# Mutating a minibinder against a DinB-like protein

The target was a DinB-like domain-containing protein from Armatimonadota, possibly one domain of a longer chain. Its binding site was a largely nonpolar helical surface bordered by loops.

Target sequence: MSNQLQMGLSELFREVFEGVAPEASGTWFVQGKEAIFDAVQQLPAADASVRKCGMSASIGAHVRHLCYYLQLFNANLREENPDSDWEGSWAVQEFDEESWQRLREELREEYDFAVDWYRSEPTYVDDEQAIYAIANLAHAAYHLGAIRALLPVAGRS

Starting 67-residue minibinder: QSDDDLDLEEIAALASIIVNEAMVGVYEEMLANDDITEEEREEIEEQAKEDKERIEALIEFLRRRRQ

A model of the two together, with the target as the first chain:
Amino acid sequence: MSNQLQMGLSELFREVFEGVAPEASGTWFVQGKEAIFDAVQQLPAADASVRKCGMSASIGAHVRHLCYYLQLFNANLREENPDSDWEGSWAVQEFDEESWQRLREELREEYDFAVDWYRSEPTYVDDEQAIYAIANLAHAAYHLGAIRALLPVAGRS
Amino acid sequence: QSDDDLDLEEIAALASIIVNEAMVGVYEEMLANDDITEEEREEIEEQAKEDKERIEALIEFLRRRRQ
Repeated sequence: MSNQLQMGLSELFREVFEGVAPEASGTWFVQGKEAIFDAVQQLPAADASVRKCGMSASIGAHVRHLCYYLQLFNANLREENPDSDWEGSWAVQEFDEESWQRLREELREEYDFAVDWYRSEPTYVDDEQAIYAIANLAHAAYHLGAIRALLPVAGRS
Repeated sequence: QSDDDLDLEEIAALASIIVNEAMVGVYEEMLANDDITEEEREEIEEQAKEDKERIEALIEFLRRRRQ
């Protein structure tokens, strides 16, 4: 009964990060451009580190915080009690090429664990699990939006 | 029975609203900034307007499904 919802949530979560599946006719997230991995895959660390006056966070900071949120989500799935530091997860705004590459690799590792859970676990057997799955999708969608809006400004000039 | 169960189209619409709200939030931060050129301001204003219109359409879609 929840198989359709489970498959749909996993597809939406995948689309936030990986974009439209080859067989899909359209999507809610990639209308007009990039999913998270496409947006950051070719982005130089310097561009990921840009904060124009008035902006609260660079693209790199958004990716760092998103990765932090996924780490907590995944730790909770493993029934771990991770230390949390919400403010600290935003503290790094600038990256060199090595740290930027490590962050992107870490994000993919956390994404791979989370998306496998969406596909394989009956997350909808109770309301708490369903809310948890939807909240995690909502958080990822927020950062996709922020990253997309920052991309044109983060590029040269 | 449509009792409190979200369907996939509603979840996708909610997620799309969140994407567009995040974009609008960033654009409004930029527009509050003196450092942007007039050309950049015009581009950002047009993008924000498009995103706000999309948010309104998605909210109306959700209202109709809940009626």

The binder's first helix initially ran from target L5, L9 and L12, past W28 and F29, and along the target helix bearing A141, G145 and A149, ending near the C53 loop. Each variant was made from, and compared with, the best design so far, termed the parent sequence. All structures and binding effects, however plausible, were computed rather than measured.

## A12N

The predicted effect of A12N was a large decrease in binding. Binder A12, in the first helix, rested against target L12 and W28, and asparagine kept both neighbours. A larger, polar amide probably fitted poorly between these hydrophobic side chains.

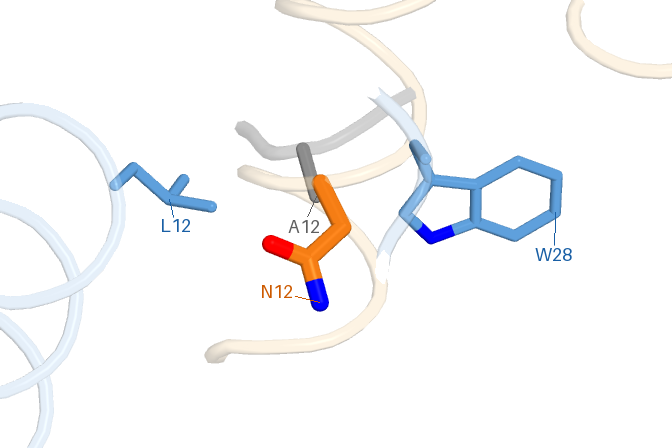
A12N beside target L12 and W28, with the old side chain gray, the new one orange and target residues blue. These views use one predicted model apiece and draw its polar contacts as dashes; some don't hold up in repeat predictions, and the text doesn't count them.

## A22G

Predicted affinity following A22G stayed near that of the parent sequence, which was retained. Binder A22 lay against target Y142 and G145, whereas glycine only grazed the surface. New contacts elsewhere, including a salt bridge from binder E43 to target R156, may have offset the missing methyl group.

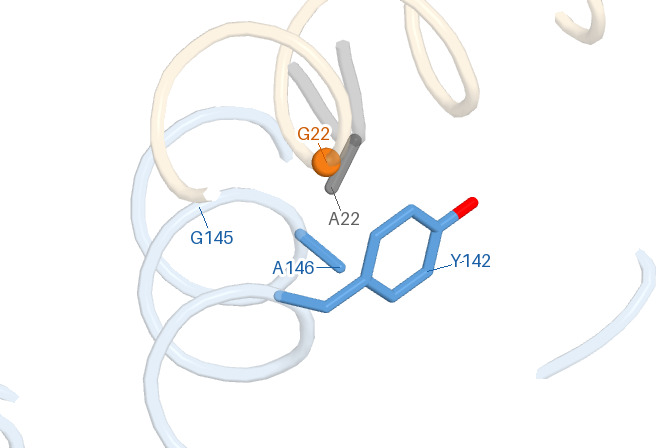
A22G with target Y142, G145 and A146.

## A15E+V26G+L58N

With A15E+V26G+L58N, the binder ranked far below the parent sequence in predicted binding. Binder A15 had contacted target F29, and V26 had covered target A146, A149 and L150, while second-helix L58 scarcely reached target W28. The variant could not be placed reliably on the target. A buried charge or lost packing could have been responsible, but the mutations' effects could not be separated.

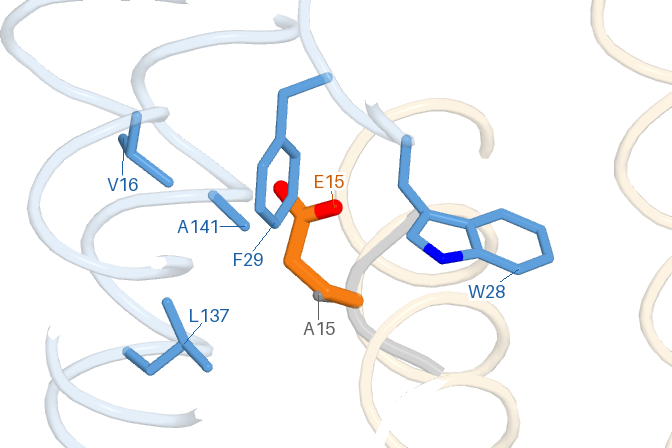
A15E, with the variant laid onto the parent's pose, among target V16, W28, F29, L137 and A141.

## A15K

Modelled binding after A15K was worse than that of the parent sequence. Lysine contacted target L12 in place of F29, and binder V19 also lost F29. The long, charged side chain probably could not occupy the space that alanine filled beside the aromatic ring.

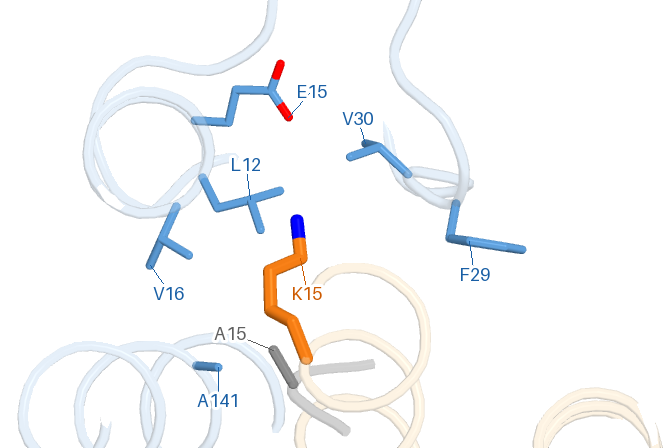
A15K with target L12, E15, V16, F29, V30 and A141.

## V19N

In the V19N variant, predicted recognition of the target improved over the parent sequence. Like valine, asparagine sat against target F29 and A141 from the middle of the first helix, but it added a hydrogen bond to the A141 backbone. That bond plausibly repaid the cost of burying an amide, even though binder I18 lost contact with target A138 and A141. V19N was carried forward.

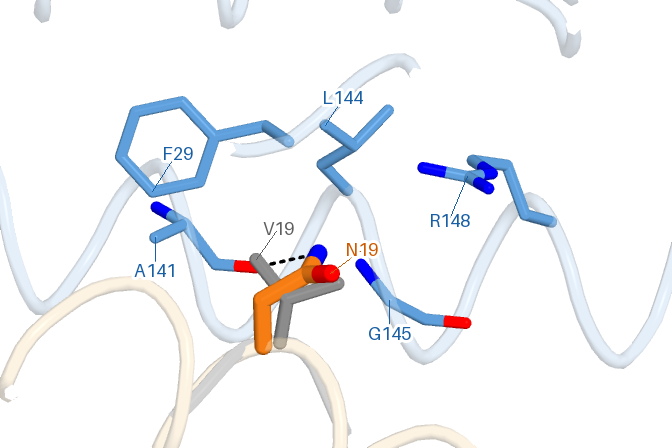
V19N with target F29, A141, L144, G145 and R148.

## R54H

The R54H variant was predicted to bind worse than the new parent sequence and was dropped. From the second helix, binder R54 had hydrogen-bonded to the backbone of target W28 and leaned on Q31. Histidine lost the bond and only brushed Q31, suggesting that it was too short to span the gap.

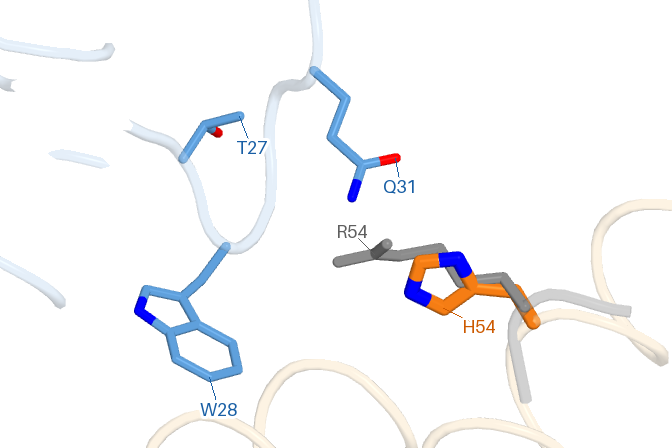
R54H with target T27, W28 and Q31.

## A12V

For A12V, the computed change was a large decrease in binding. Valine still met target L12 and W28, but binder E9 lost target W28 and binder A15 lost target L137. Because polar asparagine and nonpolar valine both fared badly here, size was the likelier constraint: extra bulk may have kept the helix from seating closely.

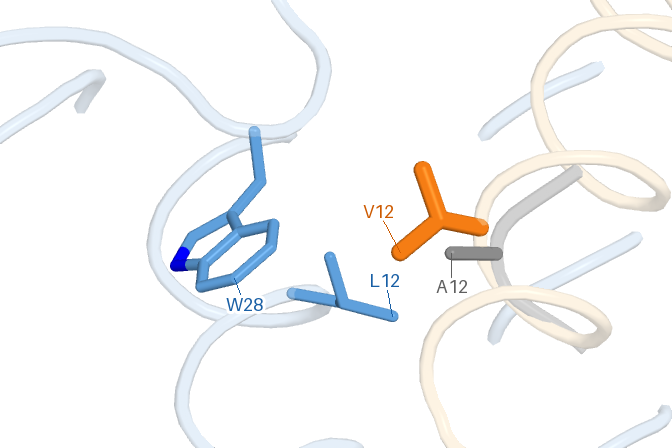
A12V with target L12 and W28.

## E29Y

Following E29Y, predicted affinity fell sharply relative to the parent sequence. Binder E29, late in the first helix, had rested on target M55, and the variant had no dependable bound arrangement. The bulky ring may have crowded the target loop, although no contacts were available to confirm this.

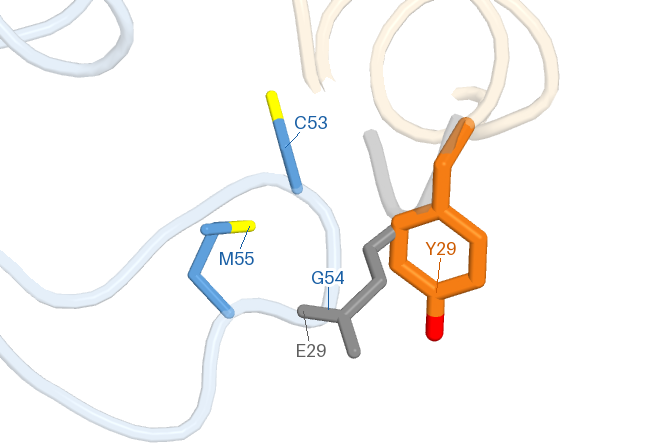
E29Y with target C53, G54 and M55.

## L8H+Y27F+E40D

With L8H+Y27F+E40D, the design was expected to rank below the parent sequence as a binder. Binder L8 had nestled among target L5, G8, L9 and L12, of which histidine kept only G8. Binder F27 preserved the contact with target A149, and second-helix D40 preserved the salt bridge to target R156. Lost hydrophobic packing at position 8 was a plausible cause, but L8H was not tested alone.

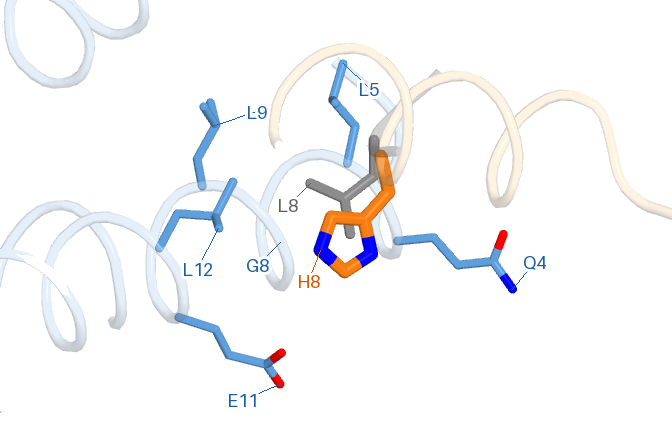
L8H with target Q4, L5, G8, L9, E11 and L12.

## D4Y

Predicted binding after D4Y was on par with that of the parent sequence, and the mutation was not kept. Binder D4, in the N-terminal loop, only skimmed target S2, and tyrosine found no consistent partner. The position was probably too peripheral for an aromatic ring to help.

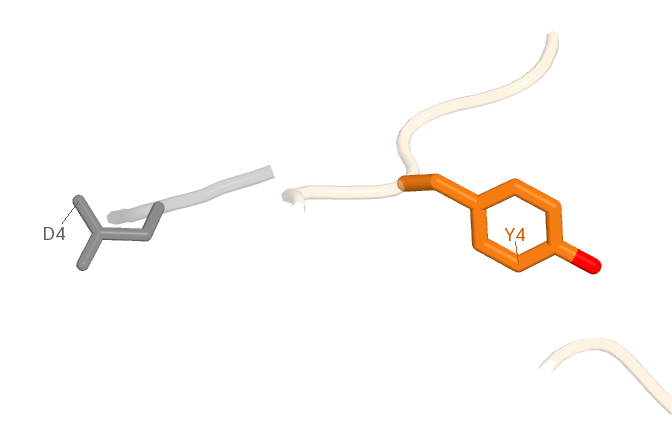
D4Y, with the old binder laid onto the new pose and no target residue near enough to draw.

## L8D+V26A+E29P

In the L8D+V26A+E29P variant, modelled recognition was far poorer than in the parent sequence. Binder D8 retained only target L5 from the leucine's patch. A26 gave up target A146 and L150 and hardly reached A149, while P29 traded target M55 for glancing contact with C53 and G54. Charge beside leucines, reduced packing and a proline within a helix could each have contributed.

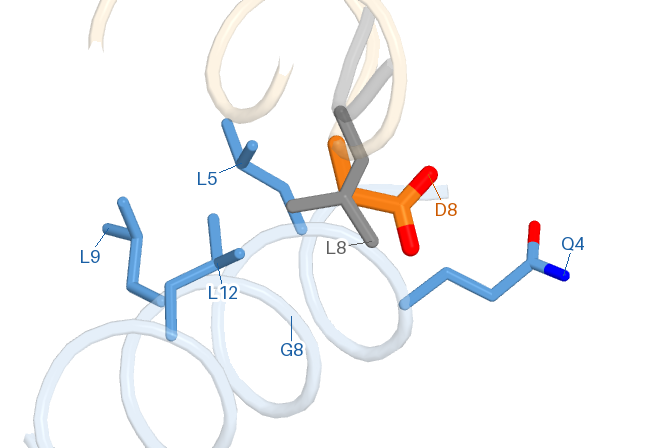
L8D with target Q4, L5, G8, L9 and L12.

## M23K+N33S+D35E

The M23K+N33S+D35E variant was predicted to bind better and became the parent sequence. Binder K23 kept methionine's contacts with target G145 and A149, presumably through its aliphatic stem, but lost R148. In the binder's connecting loop, S33 and E35 both still touched target C53, and the hydrogen bond to its backbone passed from position 33 to 35. Binder E29 also gained hydrogen bonds to target S56. A better fit against this target loop may explain the gain, although no single mutation could be credited.

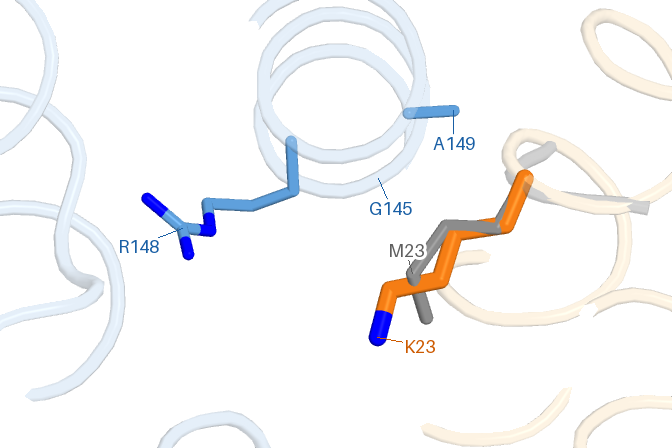
M23K with target G145, R148 and A149.

## A22I+Y27F+E29Q

The predicted result of A22I+Y27F+E29Q was a decrease in binding. Binder I22 retained target Y142, G145 and A146, and F27 retained target A149. Binder Q29 exchanged the hydrogen bonds to target S56 for bonds to the C53 and G54 backbone and contact with M55. Isoleucine may have crowded the closely apposed helices, as binder V26 lost target A146, but the altered hydrogen bonding could also have mattered.

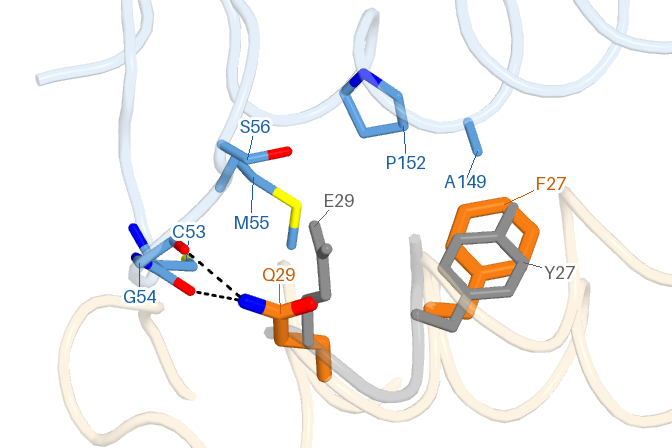
E29Q and Y27F with target C53, G54, M55, S56, A149 and P152.

## E9L

Computed affinity following E9L was roughly maintained, leaving the parent sequence unchanged. Both glutamate and leucine at this first-helix position lay against target W28. Greater hydrophobicity brought no evident benefit, perhaps because the glutamate's methylene groups already supplied the useful contact.

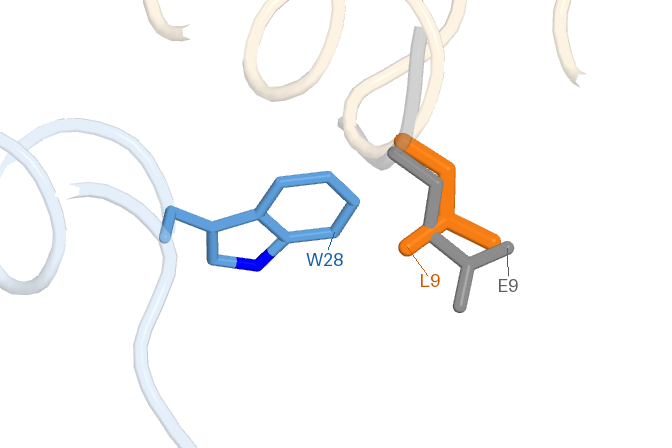
E9L with target W28.

## M30Q

With M30Q, the binder ranked alongside the parent sequence in predicted binding and did not replace it. Binder M30, near the end of the first helix, had covered target L150 and V153. Glutamine instead met target M55 and hydrogen-bonded to the A149 backbone, apparently an even exchange of nonpolar for polar contact.

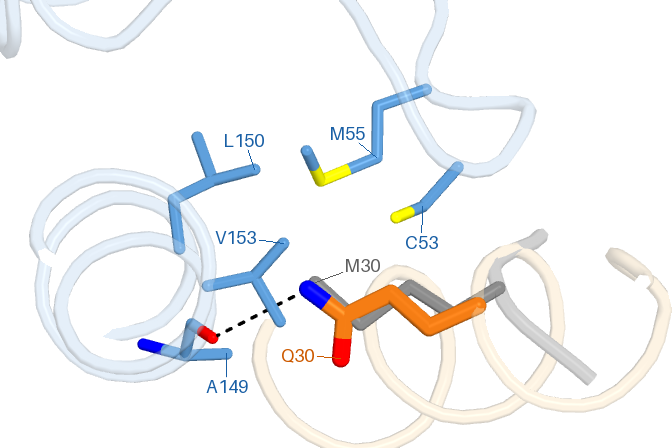
M30Q with target C53, M55, A149, L150 and V153.

## V26I

Expected binding after V26I about matched that of the parent sequence, which again stood. Isoleucine covered the same target residues as valine: A146, A149 and L150. The patch seemed to accommodate the extra carbon without rewarding it. Binder E29 lost its hydrogen bonds to target S56, suggesting that they were not essential.

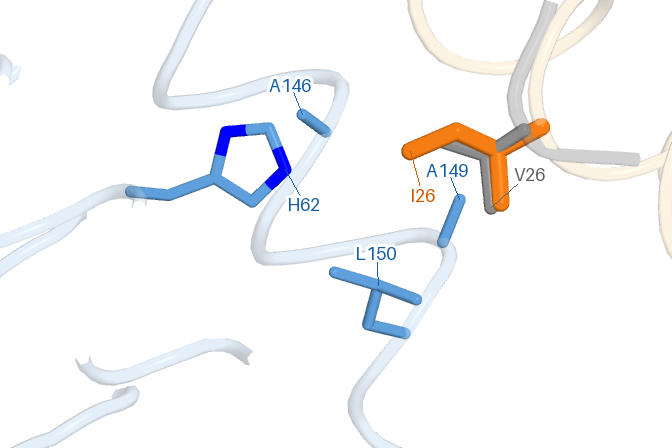
V26I with target H62, A146, A149 and L150.

## V19N+M23K+N33S+D35E and the target's preferences

The best design carried V19N+M23K+N33S+D35E. It was predicted to bind far better than the starting design, with a confidently modelled interface.

Final sequence: QSDDDLDLEEIAALASIINNEAKVGVYEEMLASDEITEEEREEIEEQAKEDKERIEALIEFLRRRRQ

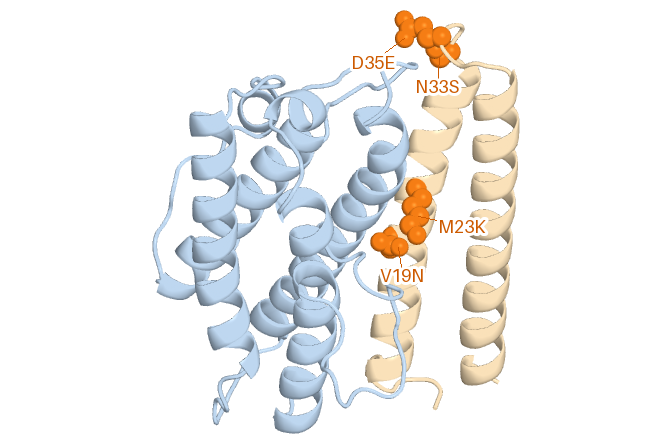
The final complex, with the target pale blue, the binder pale orange and side chains that differ from the start as orange spheres.

The predictions favored an interface carried by the binder's first helix, with small residues where it approached the target closely. Alanine suited binder position 12, against target L12 and W28, and position 15, against target F29 and L137. At binder position 22, alanine or glycine sufficed. Aliphatic side chains appeared preferable at binder position 8, beside the target's N-terminal leucines, and position 26, where valine and isoleucine were comparable, although the unfavorable substitutions at both came only in combinations.

Polar residues were favored where they could reach the target's backbone, most clearly binder N19 at target A141. Binder K23, S33 and E35 were favored as a set, with E35 bonding to target C53, and arginine was preferred to histidine at binder position 54. Acidic binder E40 and E43 paired with target R156, while binder positions 4, 9 and 30 tolerated the substitutions tried.

The predictions argued against enlarging binder A12, placing lysine at position 15 or introducing tyrosine at position 29. Less directly, they disfavored polar residues at binder position 8, glutamate at 15, bulk at 22, smaller residues at 26 and proline at 29.